Researcher: What is the target, and where does the binder sit?

Modeller: It is a P27 family phage terminase small subunit from Lactobacillales, possibly just one domain. The site is mostly helical, mixing hydrophobic and charged side chains. All structures and binding effects here are computed, not observed.

Researcher: The target sequence is: MAISLTKIKNTLLSKIDKEDSVEVEKVERYIYLVKLLRHLTDIVDKEGATTVTNNGPQKFTKPHPALVELSKINSQLIALEKTFNFRPVVKDKAKLAVLKNSDDDKRVSLV

The starting nanobody, numbered sequentially rather than by an antibody scheme, is: QVQLVESGGGSVQAGGSLRLSCAASGYIFMLAVFGWFRQAPGKEREGVAALNILLGKTYYADSVKGRFTVSLDNAKNTVYLQMNSLKPEDTALYYCAAIKDVLAPPFRPGSYDYWGQGTQVTVSA

Co-folded model of the target and the binder:
């Protein structure tokens, strides 16, 4: 079962600075591209990776037109993912830095 | 930077079961295919099972169909390989691999960008 678009979006939002509008817009674009990728994949699954094209009395077999678009979208998703400014998880380190501040260290070290 | 760490290998008698884990760190699951590969001494690395997370598709080598199951725990960022009805022929070093290309062939090792260190599975007759 494919991961939900909501789960993907929330995961990305949790890893970026939500106050950075450029990063937020990149999340929205990422989700749009995933939707499009899934839609075209469903079309290819239903219609097959090749199609028969009628040209009057003649028939051709050629790759499904969506395959080129799928390749382009996949490349765009990879490129877009590389541009994210993901924030590190620094809970323990940030907490230790705060504890090393003289006033805060004294209050926290009583625990 | 993506890191993959396998665990859960060990020794078991034929007919037994093991569950391998592949913990991913520094990785975004949404655009990924995870593959399990194995290599016995003197043999080529071969694909065993794969999971395309984005499309929700699973793939199995014929030699393991019905015995092995790949699954995902998204909360733990971990992919599992449940191996049942193990045979001596399943003895190998098992690797977890990942790629961020949902169009990649699932059992082609050269397509995968990230690899774990491997975990040994030994099945006694």
């Amino acid at each position: 079962m494919a991961i939900s678009l909501t789960k993907i979006k929330n995961t990305l939002l949790s890893k970026i600075d939500k106050e950075d509008s450029v990063e937020v817009e990149k999340v929205e674009r990422y989700i749009y591209l995933v939707k499009l990728l899934r839609h075209l994949t469903d079309i290819v699954d239903k219609e097959g990776a090749t199609t028969v094209t009628n040209n009057g009395p003649q028939k051709f077999t050629k790759p499904h037109p969506a395959l080129v678009e799928l390749s382009k979208i996949n490349s765009q998703l990879i490129a877009l993912e590389k541009t994210f400014n993901f924030r590190p998880v620094v809970k323990d380190k940030a907490k230790l830095a705060v504890l090393k501040n003289s006033d805060d260290d004294k209050r926290v070290s009583l625990v | 930077q993506v890191q993959l760490v396998e665990s859960g290998g060990g020794s078991v008698q034929a007919g037994g079961s093991l569950r391998l884990s592949c913990a991913a760190s520094g990785y975004i699951f949404m655009l990924a295919v995870f593959g399990w590969f194995r290599q016995a001494p003197g043999k080529e690395r071969e694909g065993v099972a794969a999971l395309n997370i984005l499309l929700g598709k699973t793939y199995y080598a014929d030699s393991v169909k019905g015995r092995f199951t790949v699954s995902l725990d998204n909360a733990k960022n971990t992919v599992y390989l449940q191996m049942n009805s193990l045979k001596p022929e399943d003895t190998a070093l098992y690797y977890c691999a990942a790629i961020k290309d949902v169009l990649a062939p699932p059992f082609r090792p050269g397509s995968y960008d990230y690899w774990g260190q491997g975990t040994q599975v030994t099945v006694s007759a």

Binder Leu55, in CDR2, grazes target Ala2, Arg38 and Thr41. Is Leu55Phe beneficial, detrimental or neutral?

Modeller: Detrimental, in the prediction. No reliable pose emerges, perhaps because the ring needs more room than leucine.

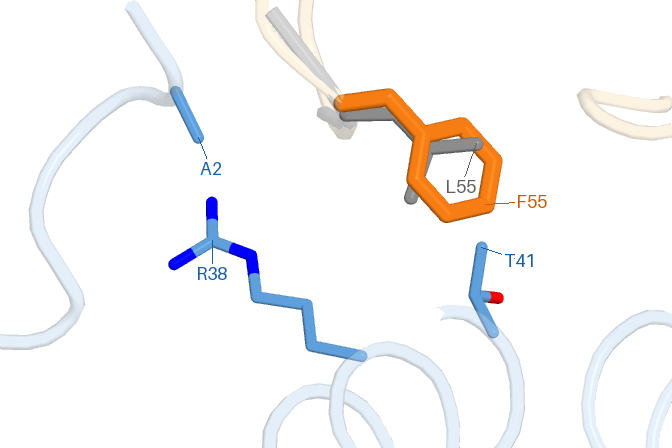
Leu55Phe, laid onto the earlier pose, near target Ala2, Arg38 and Thr41, with the old side chain gray, the new orange and the target blue. Here and below, any dashes link polar atoms that lie close in one sampled model; only those that persist from model to model count as bonds in the text.

Researcher: Binder Leu31 in CDR1 touches target Leu77 and Ile78. In CDR3, Lys100 salt-bridges target Glu81, and Leu103 meets target Leu70, Ser71 and Asn74. Do Leu31Ile, Lys100Ser and Leu103Phe together compromise recognition?

Modeller: Yes, predicted recognition suffers, and the pose is uncertain. Serine cannot keep the salt bridge, but any of the three could be responsible.

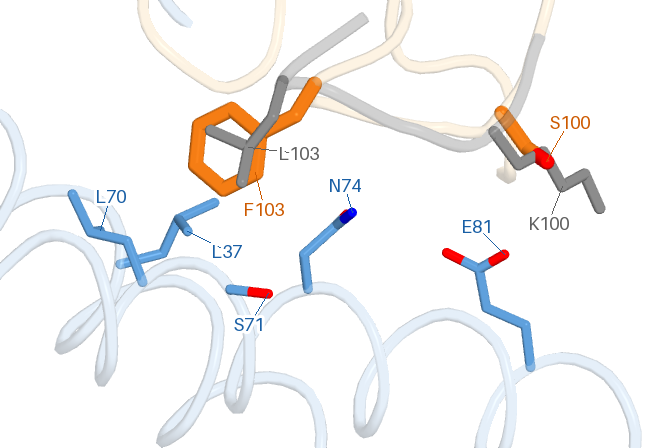
Leu103Phe and Lys100Ser near target Leu70, Asn74 and Glu81.

Researcher: Binder Leu54, in CDR2, rests against target Val34 while its backbone hydrogen-bonds to target Arg38. Is Leu54Phe better, worse or equivalent?

Modeller: A worse binder, as modelled, with no dependable placement. A bulky ring may crowd the helix.

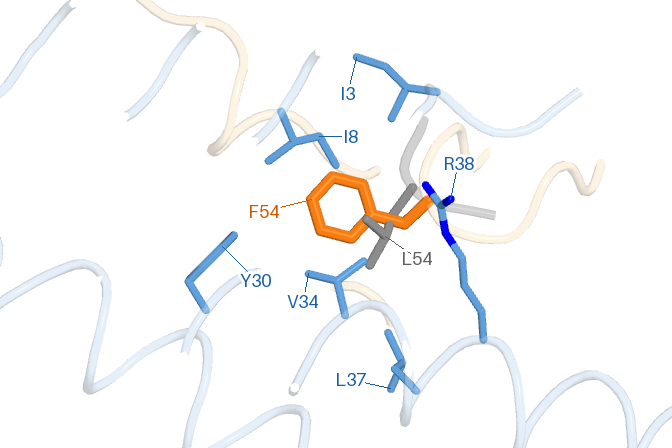
Leu54Phe near target Val34 and Arg38.

Researcher: In CDR2, binder Gly56 skims target Met1 and Ala2, and Lys57 pairs with target Asp45. How does binding shift with Gly56Ile, Lys57Ile and, beside target Leu77 and Ile78, Leu31Trp?

Modeller: Predicted binding drops sharply, and no convincing pose remains. The design adds bulk and removes a charge pair, so the causes are entangled.

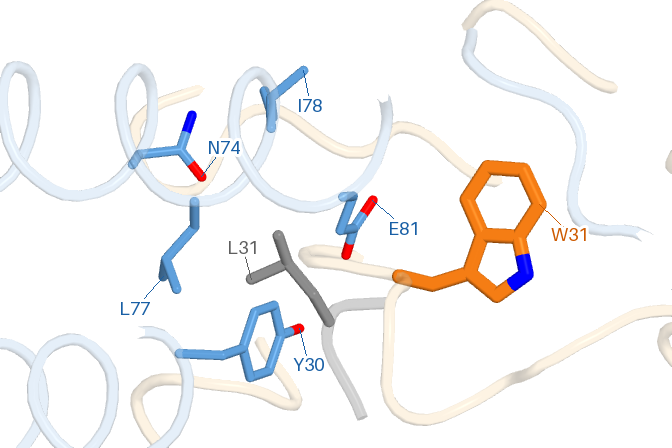
Leu31Trp near target Tyr30, Leu77 and Ile78.

Researcher: Binder Phe34, in CDR1, has no lasting target contact. Which label fits Phe34Ile?

Modeller: Beneficial, by computation, so this design becomes the parent sequence. Ile34 makes no lasting contact either, and binder Leu31 leaves target Leu77 and Ile78. The contacts don't explain the gain.

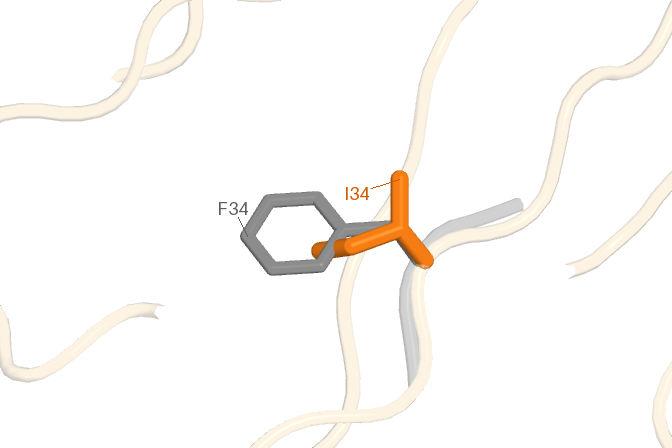
Phe34Ile, with no target residue close enough to draw.

Researcher: Binder Leu54 still has its target Val34 contact and backbone bond to target Arg38. Does Leu54Pro compromise recognition?

Modeller: No, predicted recognition improves, and proline is carried forward. The pose shifts: Pro54 loses Val34 but keeps the Arg38 bond. Binder Ile53 gains target Ile8 and its own backbone bond to Arg38, and binder Leu31 reaches target Leu12. Binder Leu55 and framework Asn74 lose target Arg38 and Ile3, respectively. Compact, rigid proline may hold the backbone in a shape that suits Arg38.

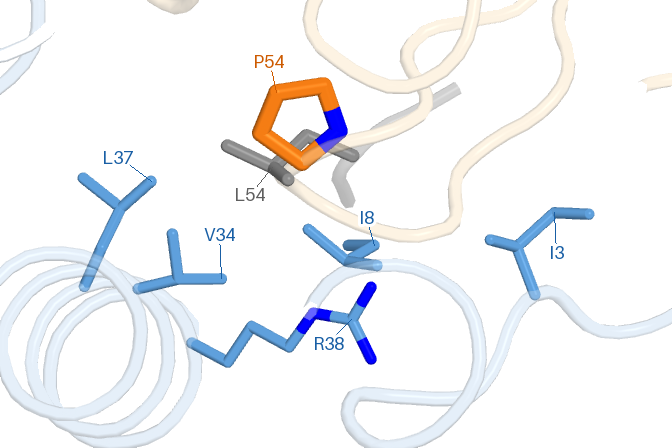
Leu54Pro near target Ile8, Val34 and Arg38.

Researcher: Binder Met30, in CDR1, lies against target Ile8 and Thr11, and Leu31 against target Leu12, Tyr30 and Glu81. Asp101, in CDR3, hydrogen-bonds to target Asn74. How do you rate Met30Phe with Leu31Gln and Asp101Asn?

Modeller: A far worse binder in the prediction, without a trustworthy pose. A stiff ring or a polar amide could disturb CDR1's hydrophobic contacts, but this design isolates neither.

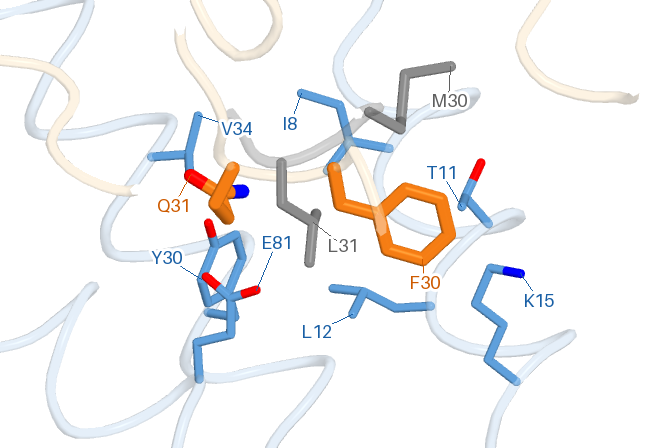
Leu31Gln and Met30Phe, laid onto the earlier pose, near target Ile8, Thr11, Leu12 and Tyr30.

Researcher: How does binding shift with Asp101Asn alone, at that bond to target Asn74?

Modeller: Predicted binding hardly moves, and the parent sequence keeps aspartate. Asparagine preserves the hydrogen bond, so the charge seems dispensable. That points toward the CDR1 mutations in the previous design.

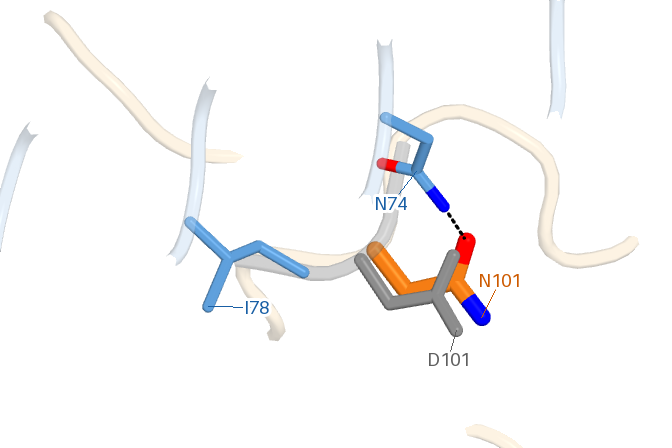
Asp101Asn near target Asn74 and Ile78.

Researcher: Binder Met30 touches target Ile8 and Thr11, Ile53 touches target Ile3 and Ile8 and bonds to Arg38, and Leu55 touches target Leu37 and Thr41. What label does Met30Phe with Ile53Val and Leu55Phe get?

Modeller: Strongly detrimental, as computed, with the placement unresolved. Leu55Phe already hurts alone in the starting sequence, but the second ring or the shorter valine could contribute.

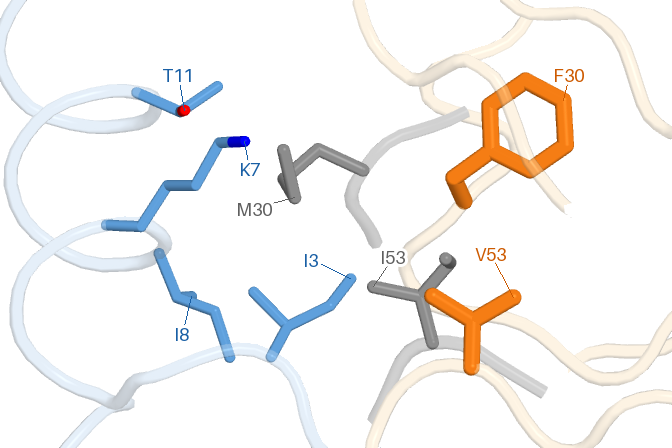
Met30Phe and Ile53Val near target Ile3, Ile8 and Thr11.

Researcher: Binder Phe29, in CDR1, has no persistent target contact, and Lys57 pairs with target Asp45. Val102, in CDR3, touches target Leu37 and bonds through its backbone to target Asn74. Do Phe29Ile, Lys57Arg and Val102Ala compromise recognition?

Modeller: No, modelled recognition improves, and all three enter the parent sequence. Arg57 lies against target Thr41 and salt-bridges both Asp42 and Asp45. Ala102 loses Leu37 but keeps its backbone bond, and Ile29 stays out of steady contact. Binder Met30, Leu55 and Asp101 gain target Lys7, Arg38 and Ile78, respectively, while binder Leu31 loses target Glu81. Arginine's broad charged group plausibly suits two neighbouring acids, though no mutation can take sole credit.

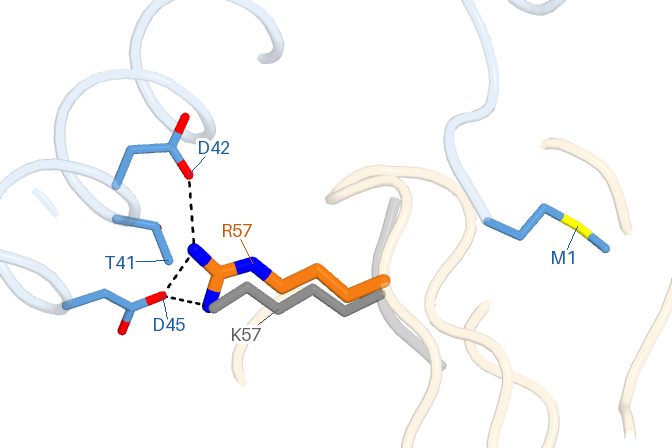
Lys57Arg near target Thr41, Asp42 and Asp45.

Researcher: Binder Gly56 only brushes target Met1, Ala2, Ile3 and Arg38. Is Gly56Met better, worse or equivalent?

Modeller: Far worse, according to the prediction. Yet methionine nestles against target Ala2, Ile3 and Arg38, and binder Leu72 gains target Met1. The added contacts don't explain the loss; the loop may need glycine's backbone freedom.

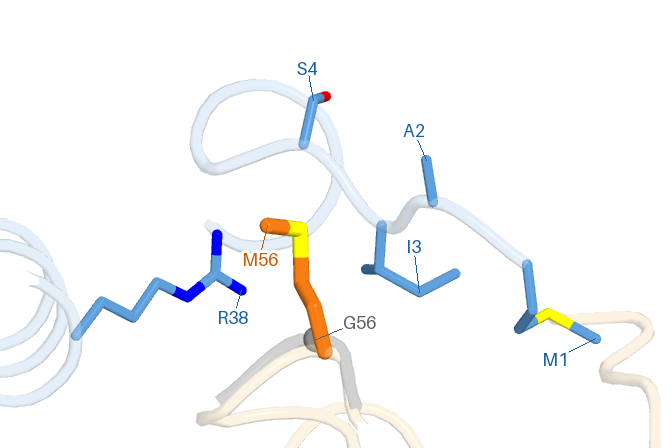
Gly56Met near target Ala2, Ile3 and Arg38.

Researcher: Binder Met30 now spans target Lys7, Ile8 and Thr11. Which way does Met30Ser move binding?

Modeller: Downward, in the model. Serine scarcely reaches Ile8 and Thr11, and binder Asn74 loses a hydrogen bond to target Thr11. Methionine's long, flexible side chain probably covers this helix face better.

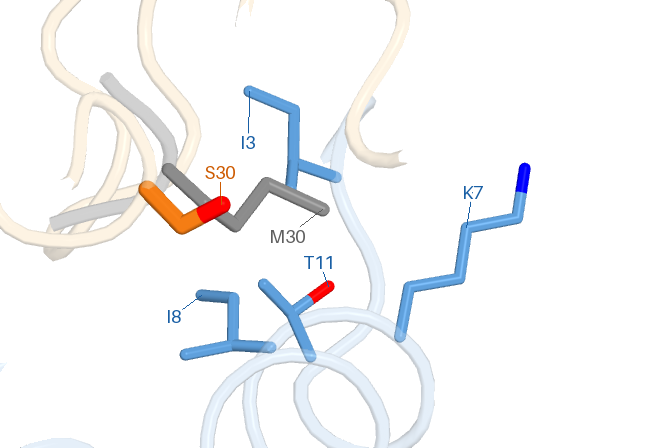
Met30Ser near target Lys7, Ile8 and Thr11.

Researcher: Binder Arg57 meets target Thr41, Asp42 and Asp45. How would you label Arg57Tyr?

Modeller: Strongly detrimental to predicted binding. Tyrosine makes only a hydrogen bond to Asp45. Losing both salt bridges is the likely cost, since a neutral hydroxyl cannot balance this acidic patch.

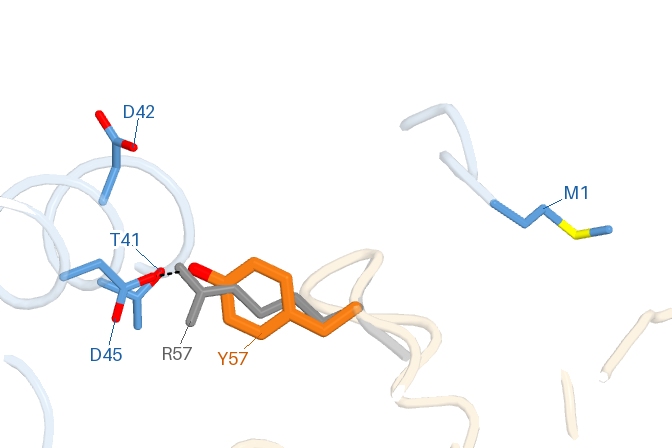
Arg57Tyr near target Thr41, Asp42 and Asp45.

Researcher: Binder Leu31 sits against target Leu12 and Tyr30. Does Leu31Tyr compromise recognition?

Modeller: Yes, severely, in the prediction. Tyrosine leaves both and only grazes target Glu81. Binder Ile28, Met30 and Asp101 lose target Phe86, Lys7 and Ile78, respectively, although binder Leu51 and Asn74 gain contact with target Ile3 and Thr11. The ring probably doesn't fit leucine's space.

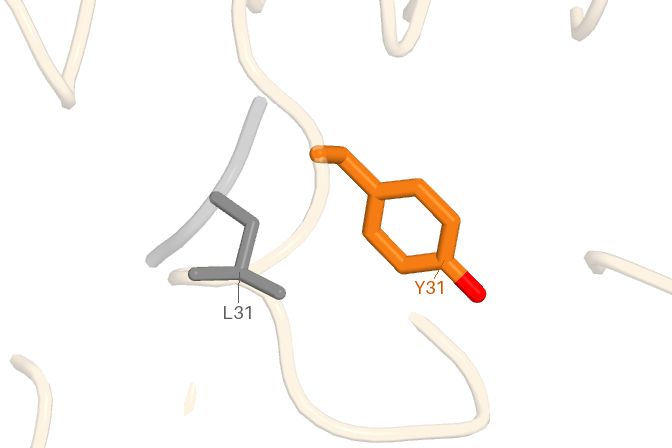
Leu31Tyr, with the old binder laid onto the new pose and no target residue close enough to draw.

Researcher: Binder Pro54 holds a backbone bond to target Arg38. Is Pro54Asp better, worse or equivalent?

Modeller: A much worse predicted binder, lacking a credible pose. Aspartate might seem a partner for arginine, but it gives up proline's rigidity and may bury a charge near target Val34.

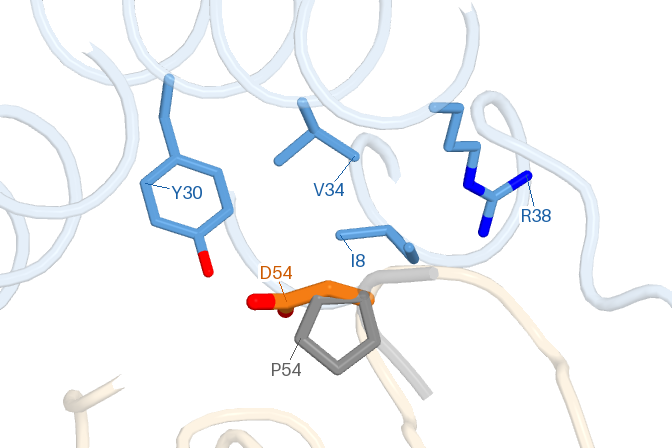
Pro54Asp, laid onto the earlier pose, near target Val34 and Arg38.

Researcher: With binder Leu31 against target Leu12 and Tyr30, how does Leu31Ile alone shift binding?

Modeller: Steeply downward, as computed, leaving the pose undetermined. Isoleucine matches leucine in size but branches nearer the backbone, so shape seems to matter beyond hydrophobicity.

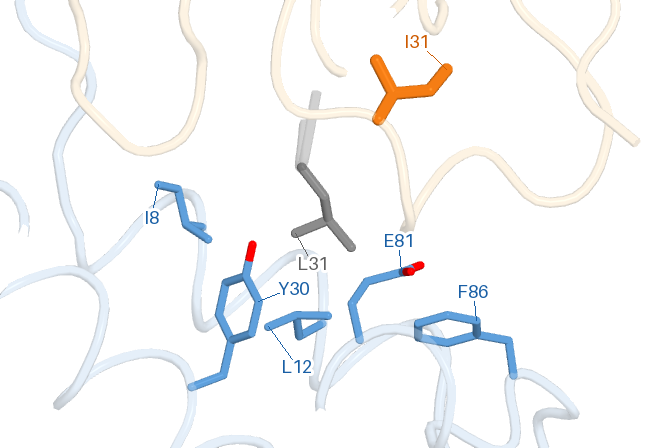
Leu31Ile, laid onto the earlier pose, near target Leu12 and Tyr30.

Researcher: Which design is best overall?

Modeller: The one carrying Phe29Ile, Phe34Ile, Leu54Pro, Lys57Arg and Val102Ala. It is predicted to bind far better than the start, with a confidently modelled interface. Its sequence is: QVQLVESGGGSVQAGGSLRLSCAASGYIIMLAVIGWFRQAPGKEREGVAALNIPLGRTYYADSVKGRFTVSLDNAKNTVYLQMNSLKPEDTALYYCAAIKDALAPPFRPGSYDYWGQGTQVTVSA

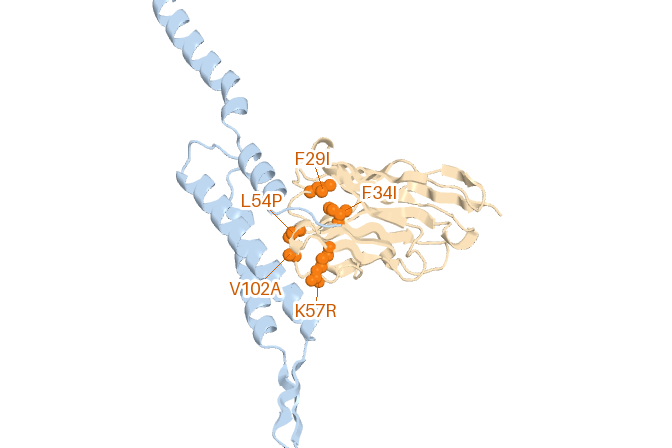
The final complex, target pale blue and binder pale orange, with side chains that differ from the start as orange spheres.

Researcher: What does this target want from a binder?

Modeller: In CDR1, the predictions favor flexible Met30 against target Ile8 and Thr11, and specifically leucine at 31 against target Leu12 and Tyr30. In CDR2, they favor Ile53 and Pro54 offering backbone bonds to target Arg38, Leu55 against target Leu37 and Thr41, glycine at 56, and positive Arg57 facing target Asp42 and Asp45.

In CDR3, Lys100 pairs with target Glu81 and Leu103 covers target Leu70, though neither is tested alone. Binder positions 101 and 102 hydrogen-bond to target Asn74, with aspartate or asparagine serving at 101.

The predictions disfavor aromatic rings at binder positions 31, 54, 55 and 57, serine at 30, isoleucine at 31, aspartate at 54 and methionine at 56.